Antibody Fv design against a bacterial RNA 2',3'-cyclic phosphodiesterase

Target: MYKVEEVAALRSFLAVELSREIEEGIRRIQEKLKRRVEGVRWLRPEGIHLTLKFLGEIDPDRIEEIVDKAQQAVKGIGPFEIRIKGGGGFPNTKNPRVIWLGVEDQGGLLRELQARVEKGLEELGFKREERDYTPHLTLGRLRTGRGKGGVAQAIKDMGDSDLGAMKIREIVLFQSQLKPSGAEYTKLRTIPLEDRGNPPARDQRDRG

Starting Fv, with heavy (HC) and light (LC) chains each numbered sequentially: VH: QVQLQQSGTELKKPGASVKISCKATGYFFDDYFMEWIKQRPGHGLEWIGEIDPESPSTNYNENFKGKATFTANTSSNTVYMQLSSLTSEDSAVYYCARGYFPTFTLYWGQGTLVTVSA VL: DIVMTQSQKFMSTSVGDRVSVTCKASQNIDDALAWYQEKPGQSPKTLIYSASKRESGVPDRFTGSASGTDFTLTITNVQSEDLAEYFCQQYYSARLTFGGGTKLEIK

A model of the two together, with the target as the first chain:
């Protein structure tokens, strides 16, 4: 047999999926922006993730070791909430290249989880990102940084948005594949957070 | 880790064309623009333009329209820049570079020397 | 175009000194400014982004600051390995522009 089965590398990353409610909120914001802004490649809401760690193109044989490290990273962190609020344009609202929404991480558990993921995957040779983790959701990318009249105000109006809270119960190892219609995402593995929560204070237990 | 590996040094005659490759690893290739920058001794750095490898779409510095052409191959994570109708003014080191959101700073390739001489 | 001006092309200093490299933007660019180090025979490397934030792995003796459209890269306790060319870059607009560079010589 001349033909061999090639093990294709998998373009992969660890991320948090958005709730359906947040996805719908994003869709509404994008529809409003589409009426005021041109020249944007908008991301589909179902393809928008809260990325924790980019892994690059990996050999499928490495999936199990990556999952093992992700499972270790979530230990001791139970499900928690984040809030999708605020937003802007990068590098600025006048000449944006990226249109984004902000994430509030009260309590710092998302930042803690991301830091643990970085540390665990560094042990497998994935270089650690040392910059401060600033969670955000990319809504779209402008092809040219052209500021048209009204673009700055449209992004500023979006920046007052509050899409509400969502609960993080798991992280996901995704594969990303570029198609003519845009990137498509496949879940390779789901890593649930432990359902432990914070231990209650002793006096809270006494009220009981 | 971001790595940009460029093709090697080129020696060309006036009027020829050259195609420089830039292979990217360590990040989502289709999520970032790739920039091309010219460096001549005594003339500083000039931005040639950029390519969004996903769409693909290109944006050229007006001074390089008709001179430079960008293409991308997403299956190999490689962008290309072709320079046409070479003159001695095109002798330079050419860099590919990628920005990193949420900042737009550059991660540079190692550079490709193009020398144009009769 | 947004013109980035580094008025000093050469600077000479000694190990242990403090040196400041300056860059002026022709218009307001907020904090959308980066500083790069290009050592001989090497490609440029990011030192500072967002005008004042250090890239991962960059020693804290490198600091960036801004006042209006005037940007400064300060190197304290200069080391022999700091022999390099330093240049600024604005990314306020998609049409990126660079300062002309400042070569730092170590005596």
């Amino acid at each position: 047999m001349y033909k061999v089965e090639e093990v294709a590398a998998l373009r992969s990353f660890l991320a948090v999926e958005l709730s359906r409610e947040i996805e719908e909120g994003i869709r509404r914001i994008q529809e409003k922006l589409k009426r005021r802004v041109e020249g944007v490649r908008w991301l589909r809401p179902e393809g928008i993730h809260l990325t924790l760690k980019f892994l690059g193109e990996i050999d499928p044989d490495r999936i199990e070791e990556i999952v093992d490290k992700a499972q270790q990273a979530v230990k001791g962190i139970g499900p928690f909430e984040i809030r999708i609020k605020g937003g802007g344009g990068f590098p600025n609202t006048k000449n944006p290249r990226v249109i984004w929404l902000g994430v509030e991480d009260q309590g710092g558990l998302l930042r803690e989880l991301q830091a643990r993921v970085e540390k665990g995957l560094e042990e497998l040779g994935f270089k650690r990102e040392e910059r401060d983790y600033t969670p955000h959701l990319t809504l779209g990318r402008l092809r040219t940084g052209r500021g048209k009249g009204g673009v700055a105000q449209a992004i500023k109006d979006m920046g007052d948005s509050d899409l509400g809270a969502m609960k993080i119960r798991e992280i996901v190892l995704f594969q990303s594949q570029l198609k003519p219609s845009g990137a498509e995402y496949t879940k390779l593995r789901t890593i649930p957070l432990e359902d432990r929560g914070n231990p209650p204070a002793r006096d809270q237990r006494d009220r009981g | 880790q971001v790595q940009l590996q460029q093709s090697g040094t080129e020696l060309k005659k006036p009027g020829a064309s050259v195609k420089i490759s830039c292979k990217a690893t360590g990040y989502f290739f289709d999520d970032y623009f790739m920039e091309w920058i010219k460096q001549r001794p005594g003339h500083g750095l000039e931005w040639i333009g950029e390519i969004d490898p996903e769409s693909p779409s290109t944006n050229y510095n007006e001074n390089f329209k008709g001179k430079a052409t960008f293409t991308a191959n997403t299956s190999s994570n490689t962008v290309y820049m072709q320079l046409s109708s070479l003159t001695s003014e095109d002798s330079a080191v050419y860099y590919c570079a990628r920005g990193y959101f949420p900042t737009f700073t550059l991660y540079w390739g190692q550079g490709t020397l193009v020398t144009v001489s009769a | 175009d947004i013109v980035m001006t580094q008025s000093q092309k050469f600077m000479s200093t000694s190990v242990g000194d403090r040196v400041s490299v300056t860059c002026k933007a022709s218009q307001n660019i907020d904090d959308a400014l980066a500083w790069y180090q290009e050592k001989p025979g090497q490609s440029p490397k990011t030192l500072i982004y967002s005008a004042s934030k250090r890239e991962s792995g960059v020693p804290d003796r490198f600091t960036g600051s801004a006042s209006g459209t005037d940007f400064t890269l300060t190197i304290t306790n200069v080391q022999s390995e700091d022999l390099a060319e330093y240049f600024c870059q604005q990314y306020y607009s998609a049409r990126l522009t660079f300062g002309g560079g400042t070569k730092l010589e170590i005596k």

All structures and outcomes here are computed predictions, and none has been measured.

Candidate 1, HC D30->S/P102->E, ranks worse than the starting design, which remains the parent sequence. In CDR-H1, HC D30 forms a salt bridge with target R11 and rests against L178; serine trades these for a backbone hydrogen bond with R41. HC E102 in CDR-H3 hydrogen-bonds to target T134, but the Fv moves and HC F101 leaves target W100.

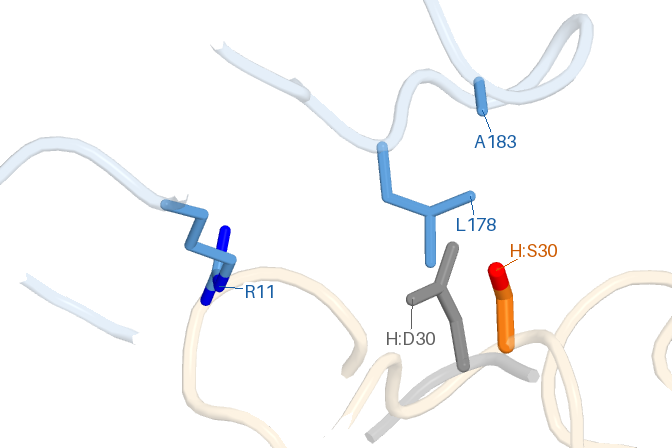
HC D30->S near target R11 and L178, with the old side chain gray, the new one orange and target residues blue. Each close-up shows one of several predicted models, with close polar atoms joined by dashes; some don't hold up in repeat predictions, and the text doesn't count them.

Candidate 2 combines HC D30->T/E54->D with LC E55->Q and is a predicted loss. HC D54 keeps the salt bridge to target R41, but the neutral replacements give up those to R11 and R131. HC T103 and T105 also lose their hydrogen bonds to target R131. Removing acids from beside these arginines is the likely cost.

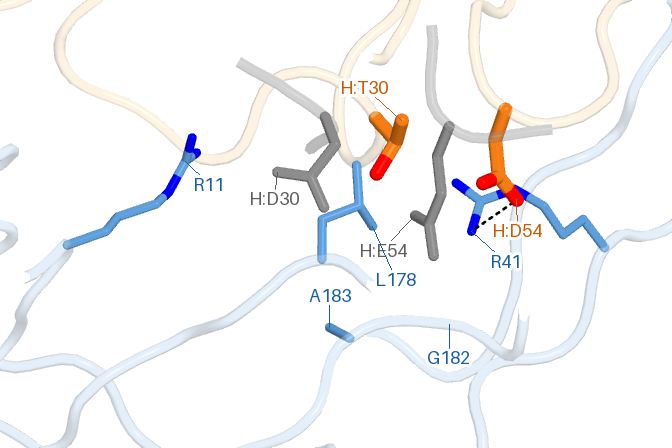
HC D30->T/E54->D with target R11, R41 and L178.

Candidate 3, HC D52->A/F104->E with LC Y91->R, ranks far worse. No reliable complex is predicted, so only the old contacts offer clues. HC D52 pairs with target R41, while HC F104 and LC Y91 cover target F90, a nonpolar surface that probably suits rings better than charges.

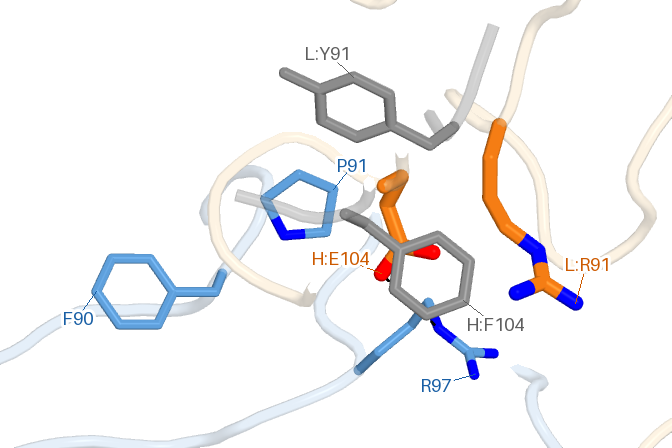
LC Y91->R and HC F104->E with target F90, P91 and R97.

Candidate 4, HC F101->L/P102->K with LC Y49->F, ranks level with the parent sequence and is not kept. HC F101 nestles among target F90, V98, W100 and H136, a patch the smaller leucine only grazes. HC K102 leans on target F90, and LC F49 lies against R131 as the tyrosine did. Small gains and losses may cancel.

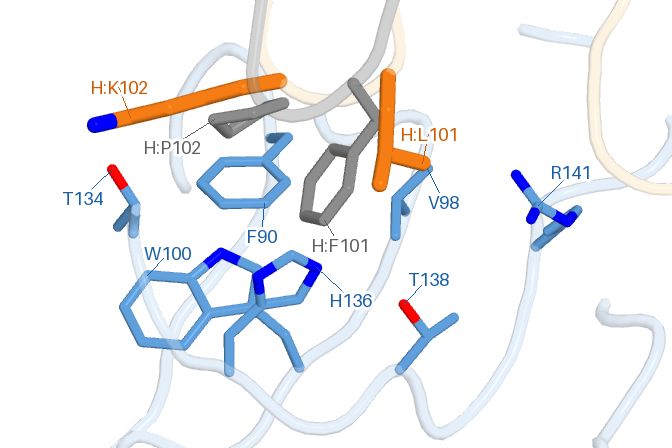
HC F101->L/P102->K with target F90, V98, W100 and H136.

Candidate 5, HC F101->L with LC Y49->E/Y92->W, is a predicted gain and becomes the parent sequence. Here HC L101 sits against target F90 and V98. The framework residue LC E49 turns simple contact with target R131 into a salt bridge, alongside that of LC E55. In CDR-L3, LC W92 keeps the contacts with target N92, extends its larger ring to K94 and adds a backbone hydrogen bond with N95. HC E35 also pairs with target R97. Since the leucine appeared in the level candidate 4, the LC mutations are plausible contributors, though neither is isolated.

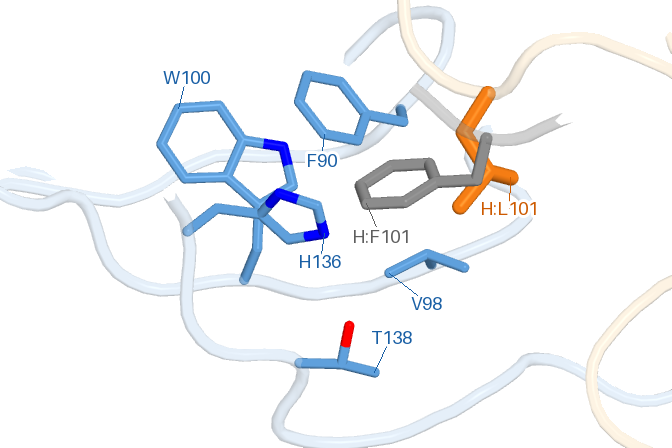
HC F101->L with target F90, V98, W100 and H136.

With HC F28->D/D30->T, candidate 6 ranks worse. HC D28 takes over the target R11 salt bridge from position 30, and HC T30 still meets L178. However, the HC F28 ring lay against both target F13 and F54, and aspartate reaches only F54. Relocating the charge apparently does not make up for the aromatic contact.

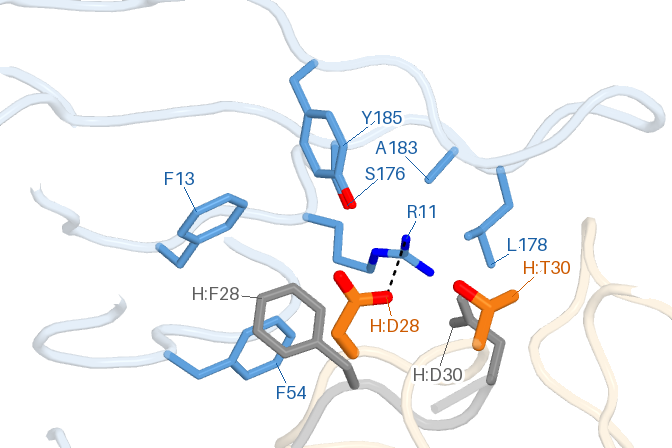
HC F28->D/D30->T with target R11, F13, F54 and L178.

Candidate 7, HC F28->D/P102->I with LC E49->Y, brings a large predicted loss. Target F13 is again uncovered, and restoring LC Y49 removes a salt bridge to R131. HC I102 adds target T134 to its contact with F90, but neighboring HC L101 comes away from F90 and V98. Several regions seem to suffer together.

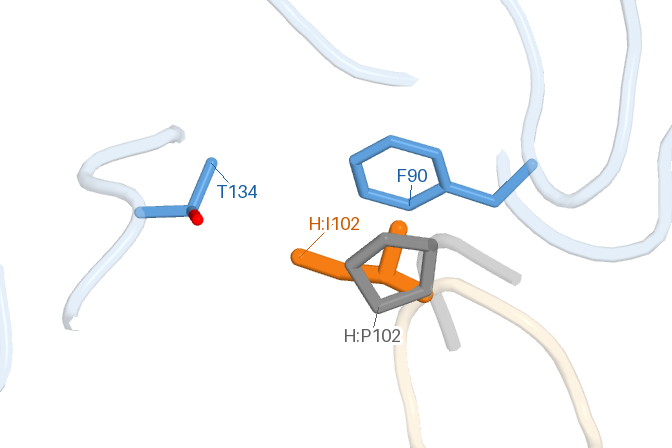
HC P102->I with target F90 and T134.

Candidate 8, HC D31->E/E50->W/L106->I, ranks far worse, without a trustworthy binding arrangement. In the parent sequence, HC D31 holds target R141 by a salt bridge and a backbone hydrogen bond, HC E50 pairs with R97, and HC L106 only skims R131. A bulky, neutral ring in place of HC E50 is a reasonable suspect, but the cause is unresolved.

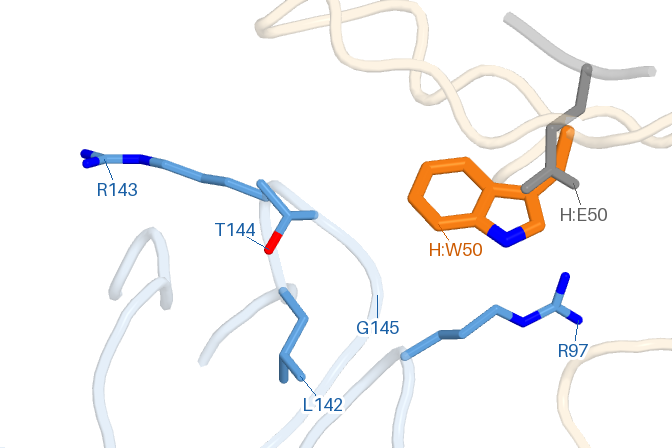
HC E50->W with target R97, R143 and T144.

Candidate 9, HC S57->D with LC A32->N, ranks better and is carried forward as the parent sequence. In CDR-L1, alanine had no stable contact, whereas the longer, polar LC N32 touches and hydrogen-bonds to target N92. In CDR-H2, HC position 57 goes from brushing target T144 to brushing R143. The hydrogen bond is the clearer explanation, though an acid near arginine may also help.

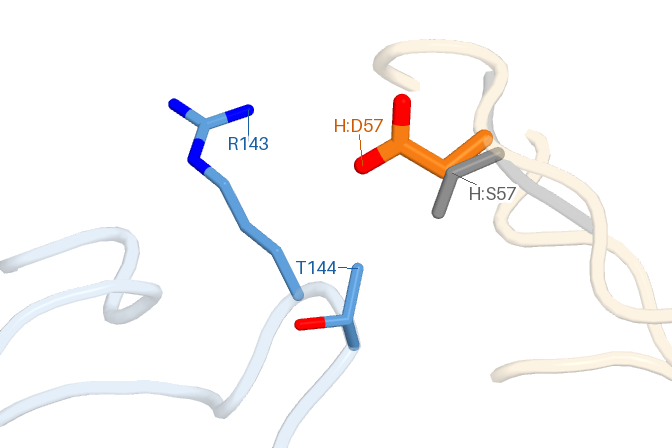
HC S57->D with target R143 and T144.

For candidate 10, HC D52->I/P102->F/T105->S, the predicted loss is large. HC I52 cannot pair with target R41, although HC D57 steps in, and HC S105 preserves the hydrogen bond to R131. HC F102 moves from target F90 to W100, T134 and H136. The Fv repositions, perhaps to accommodate that ring, and HC D30 loses target R11 and L178.

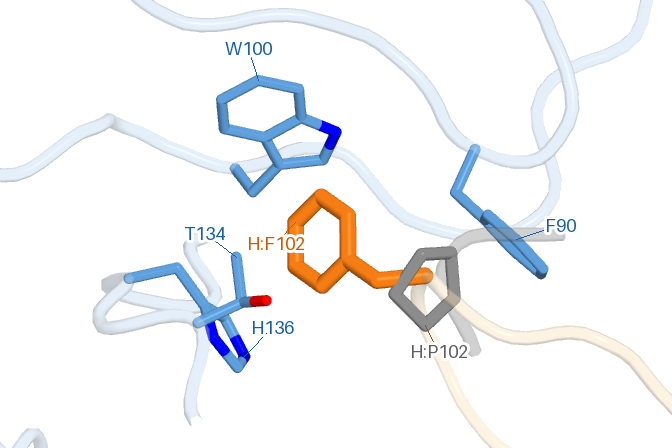
HC P102->F with target F90, W100, T134 and H136.

Candidate 11 pairs HC F28->D with LC W92->Y and ranks worse. Tyrosine retains the backbone hydrogen bonds with target N92 and N95 but no longer reaches K94. HC D28 again exchanges target F13 for a salt bridge to R11, so the loss cannot be assigned to the tyrosine alone.

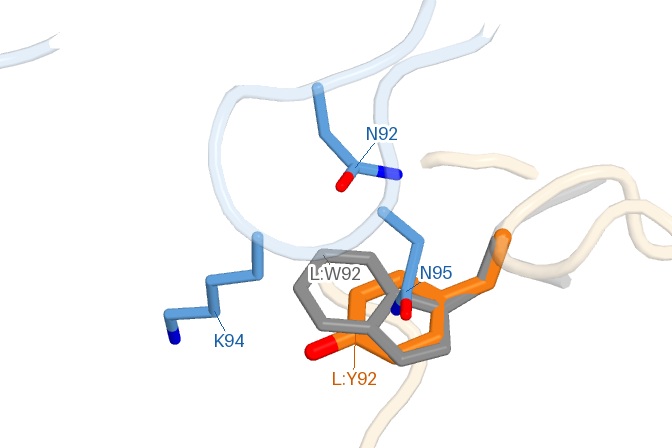
LC W92->Y with target N92, K94 and N95.

Candidate 12, HC F28->D with LC S93->E, also ranks below the parent sequence. Glutamate reaches target N95, where serine had no lasting contact. That addition comes with the same loss of target F13, and the link between HC E35 and target R97 breaks.

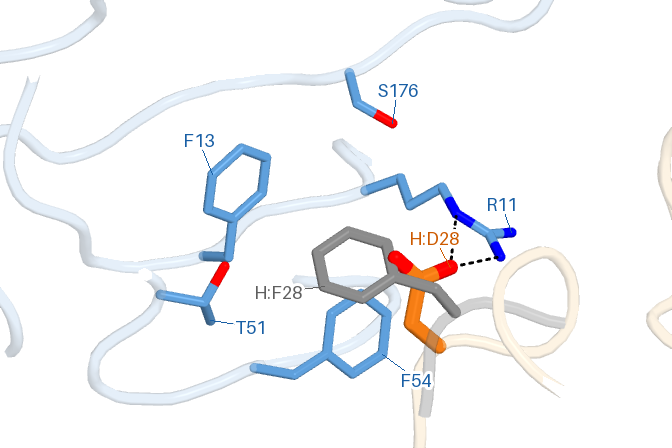
HC F28->D with target R11, F13 and F54.

HC F28->D/S55->D makes candidate 13 a predicted loss. HC D55 turns a glancing contact with target R143 into a salt bridge, and HC D28 pairs with R11. Yet target F13 is uncovered, and HC Y107 lets go of target E129 and R131. Extra charge pairs do not guarantee a better rank.

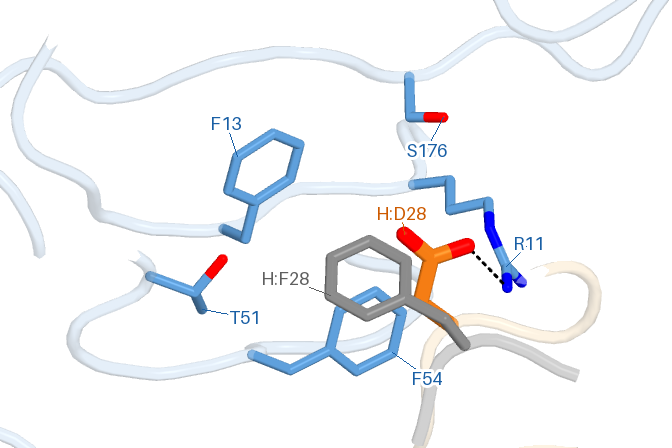
HC F28->D beside target R11 and the F13 and F54 rings.

Candidate 14, HC F33->W/Y100->F, ranks worse. The larger HC W33 leaves target R143 for R97, R141 and L142, while HC F100 stays against R131 without the hydroxyl. HC Y107 again loses its hydrogen bonds to target E129 and R131. That may matter, but the contacts at the mutated positions do not explain the result.

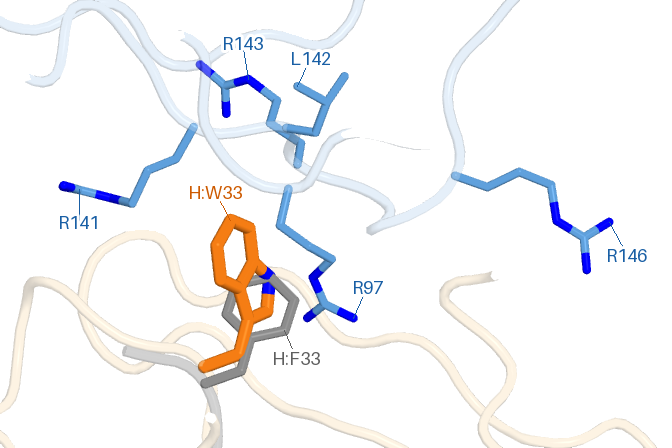
HC F33->W with target R97, R141, L142 and R143.

Candidate 15, HC G26->N/D31->Y/Y100->G, is a predicted loss. HC N26 makes only faint contacts around target F54. HC Y31 meets target F54 and hydrogen-bonds to Y185, but forfeits the R141 salt bridge. Glycine removes the HC Y100 ring from target R131, so two arginines lose partners, which probably outweighs the additions.

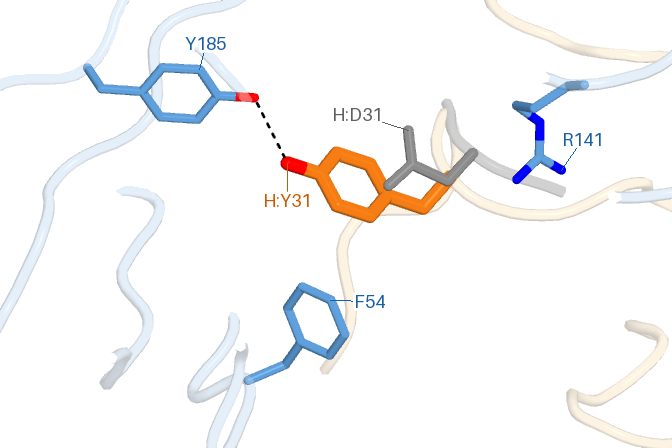
HC D31->Y with target F54, R141 and Y185.

Candidate 16, HC G26->K/L101->P with LC A94->V, ranks worse. HC K26 finds no steady partner. HC P101 keeps target F90 and gains a backbone hydrogen bond with R131, but loses V98. LC V94 touches target R97 without alanine's backbone hydrogen bond. The Fv settles differently, possibly because proline constrains CDR-H3, and CDR-H1 loses target R11, F13 and L178.

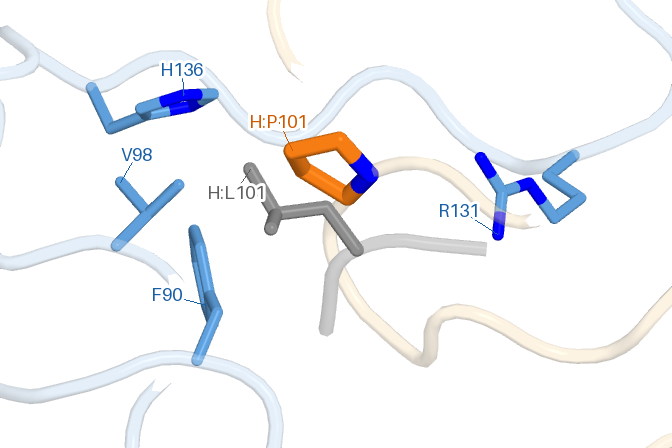
HC L101->P with target F90, V98 and R131.

Candidate 17, HC F28->L/D31->P, ranks worse. Leucine is hydrophobic, yet here it contacts neither target F13 nor F54. HC P31 touches target V98 but abandons R141; proline has neither a charge nor a backbone NH. The binding orientation changes, and HC D30 parts from target R11.

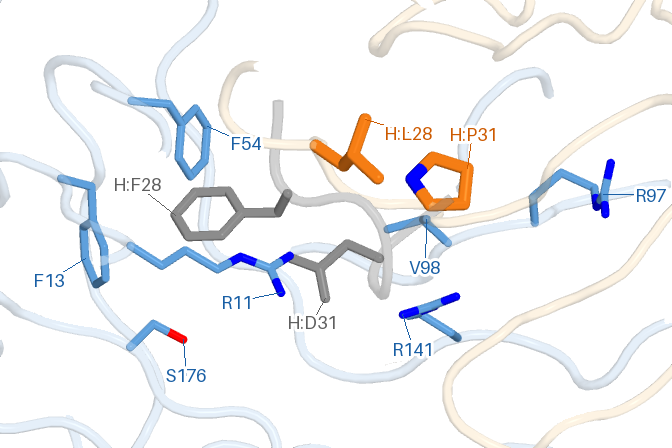
HC F28->L/D31->P with target F13, F54, V98 and R141.

The best design is candidate 9, which carries HC S57->D/F101->L and LC A32->N/Y49->E/Y92->W. It ranks far better than the start, with a confidently predicted interface.

Final sequences: VH: QVQLQQSGTELKKPGASVKISCKATGYFFDDYFMEWIKQRPGHGLEWIGEIDPESPDTNYNENFKGKATFTANTSSNTVYMQLSSLTSEDSAVYYCARGYLPTFTLYWGQGTLVTVSA VL: DIVMTQSQKFMSTSVGDRVSVTCKASQNIDDNLAWYQEKPGQSPKTLIESASKRESGVPDRFTGSASGTDFTLTITNVQSEDLAEYFCQQYWSARLTFGGGTKLEIK

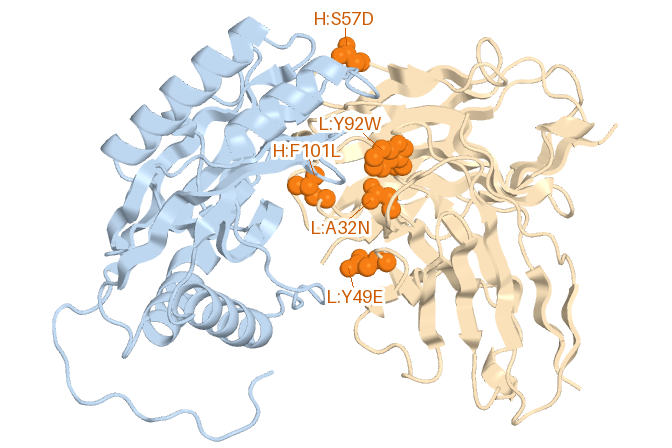
The final complex, with the target pale blue, the Fv pale orange and side chains that differ from the start as orange spheres.

The predictions favor acids facing this target's arginines: HC D30 for R11, HC D31 for R141, HC D52 and E54 for R41, and HC E35 and E50 for R97. Target R131 is surrounded by the acids LC E49 and E55, the HC Y100 ring, and hydrogen bonds from HC T105 and Y107.

Elsewhere, they favor an aromatic HC F28 against target F13 and F54, and nonpolar HC L101, P102 and F104 over target F90, P91 and V98. The target loop from N92 to N95 suits a large ring at LC 92 and a hydrogen-bonding amide at LC 32.

Because mutations always came in groups, these preferences are inferences. The predictions argue against replacing HC F28, even with an acid that gains a salt bridge, against neutralizing the arginine-facing acids, and against proline or added bulk where it may displace the CDR-H1 contacts.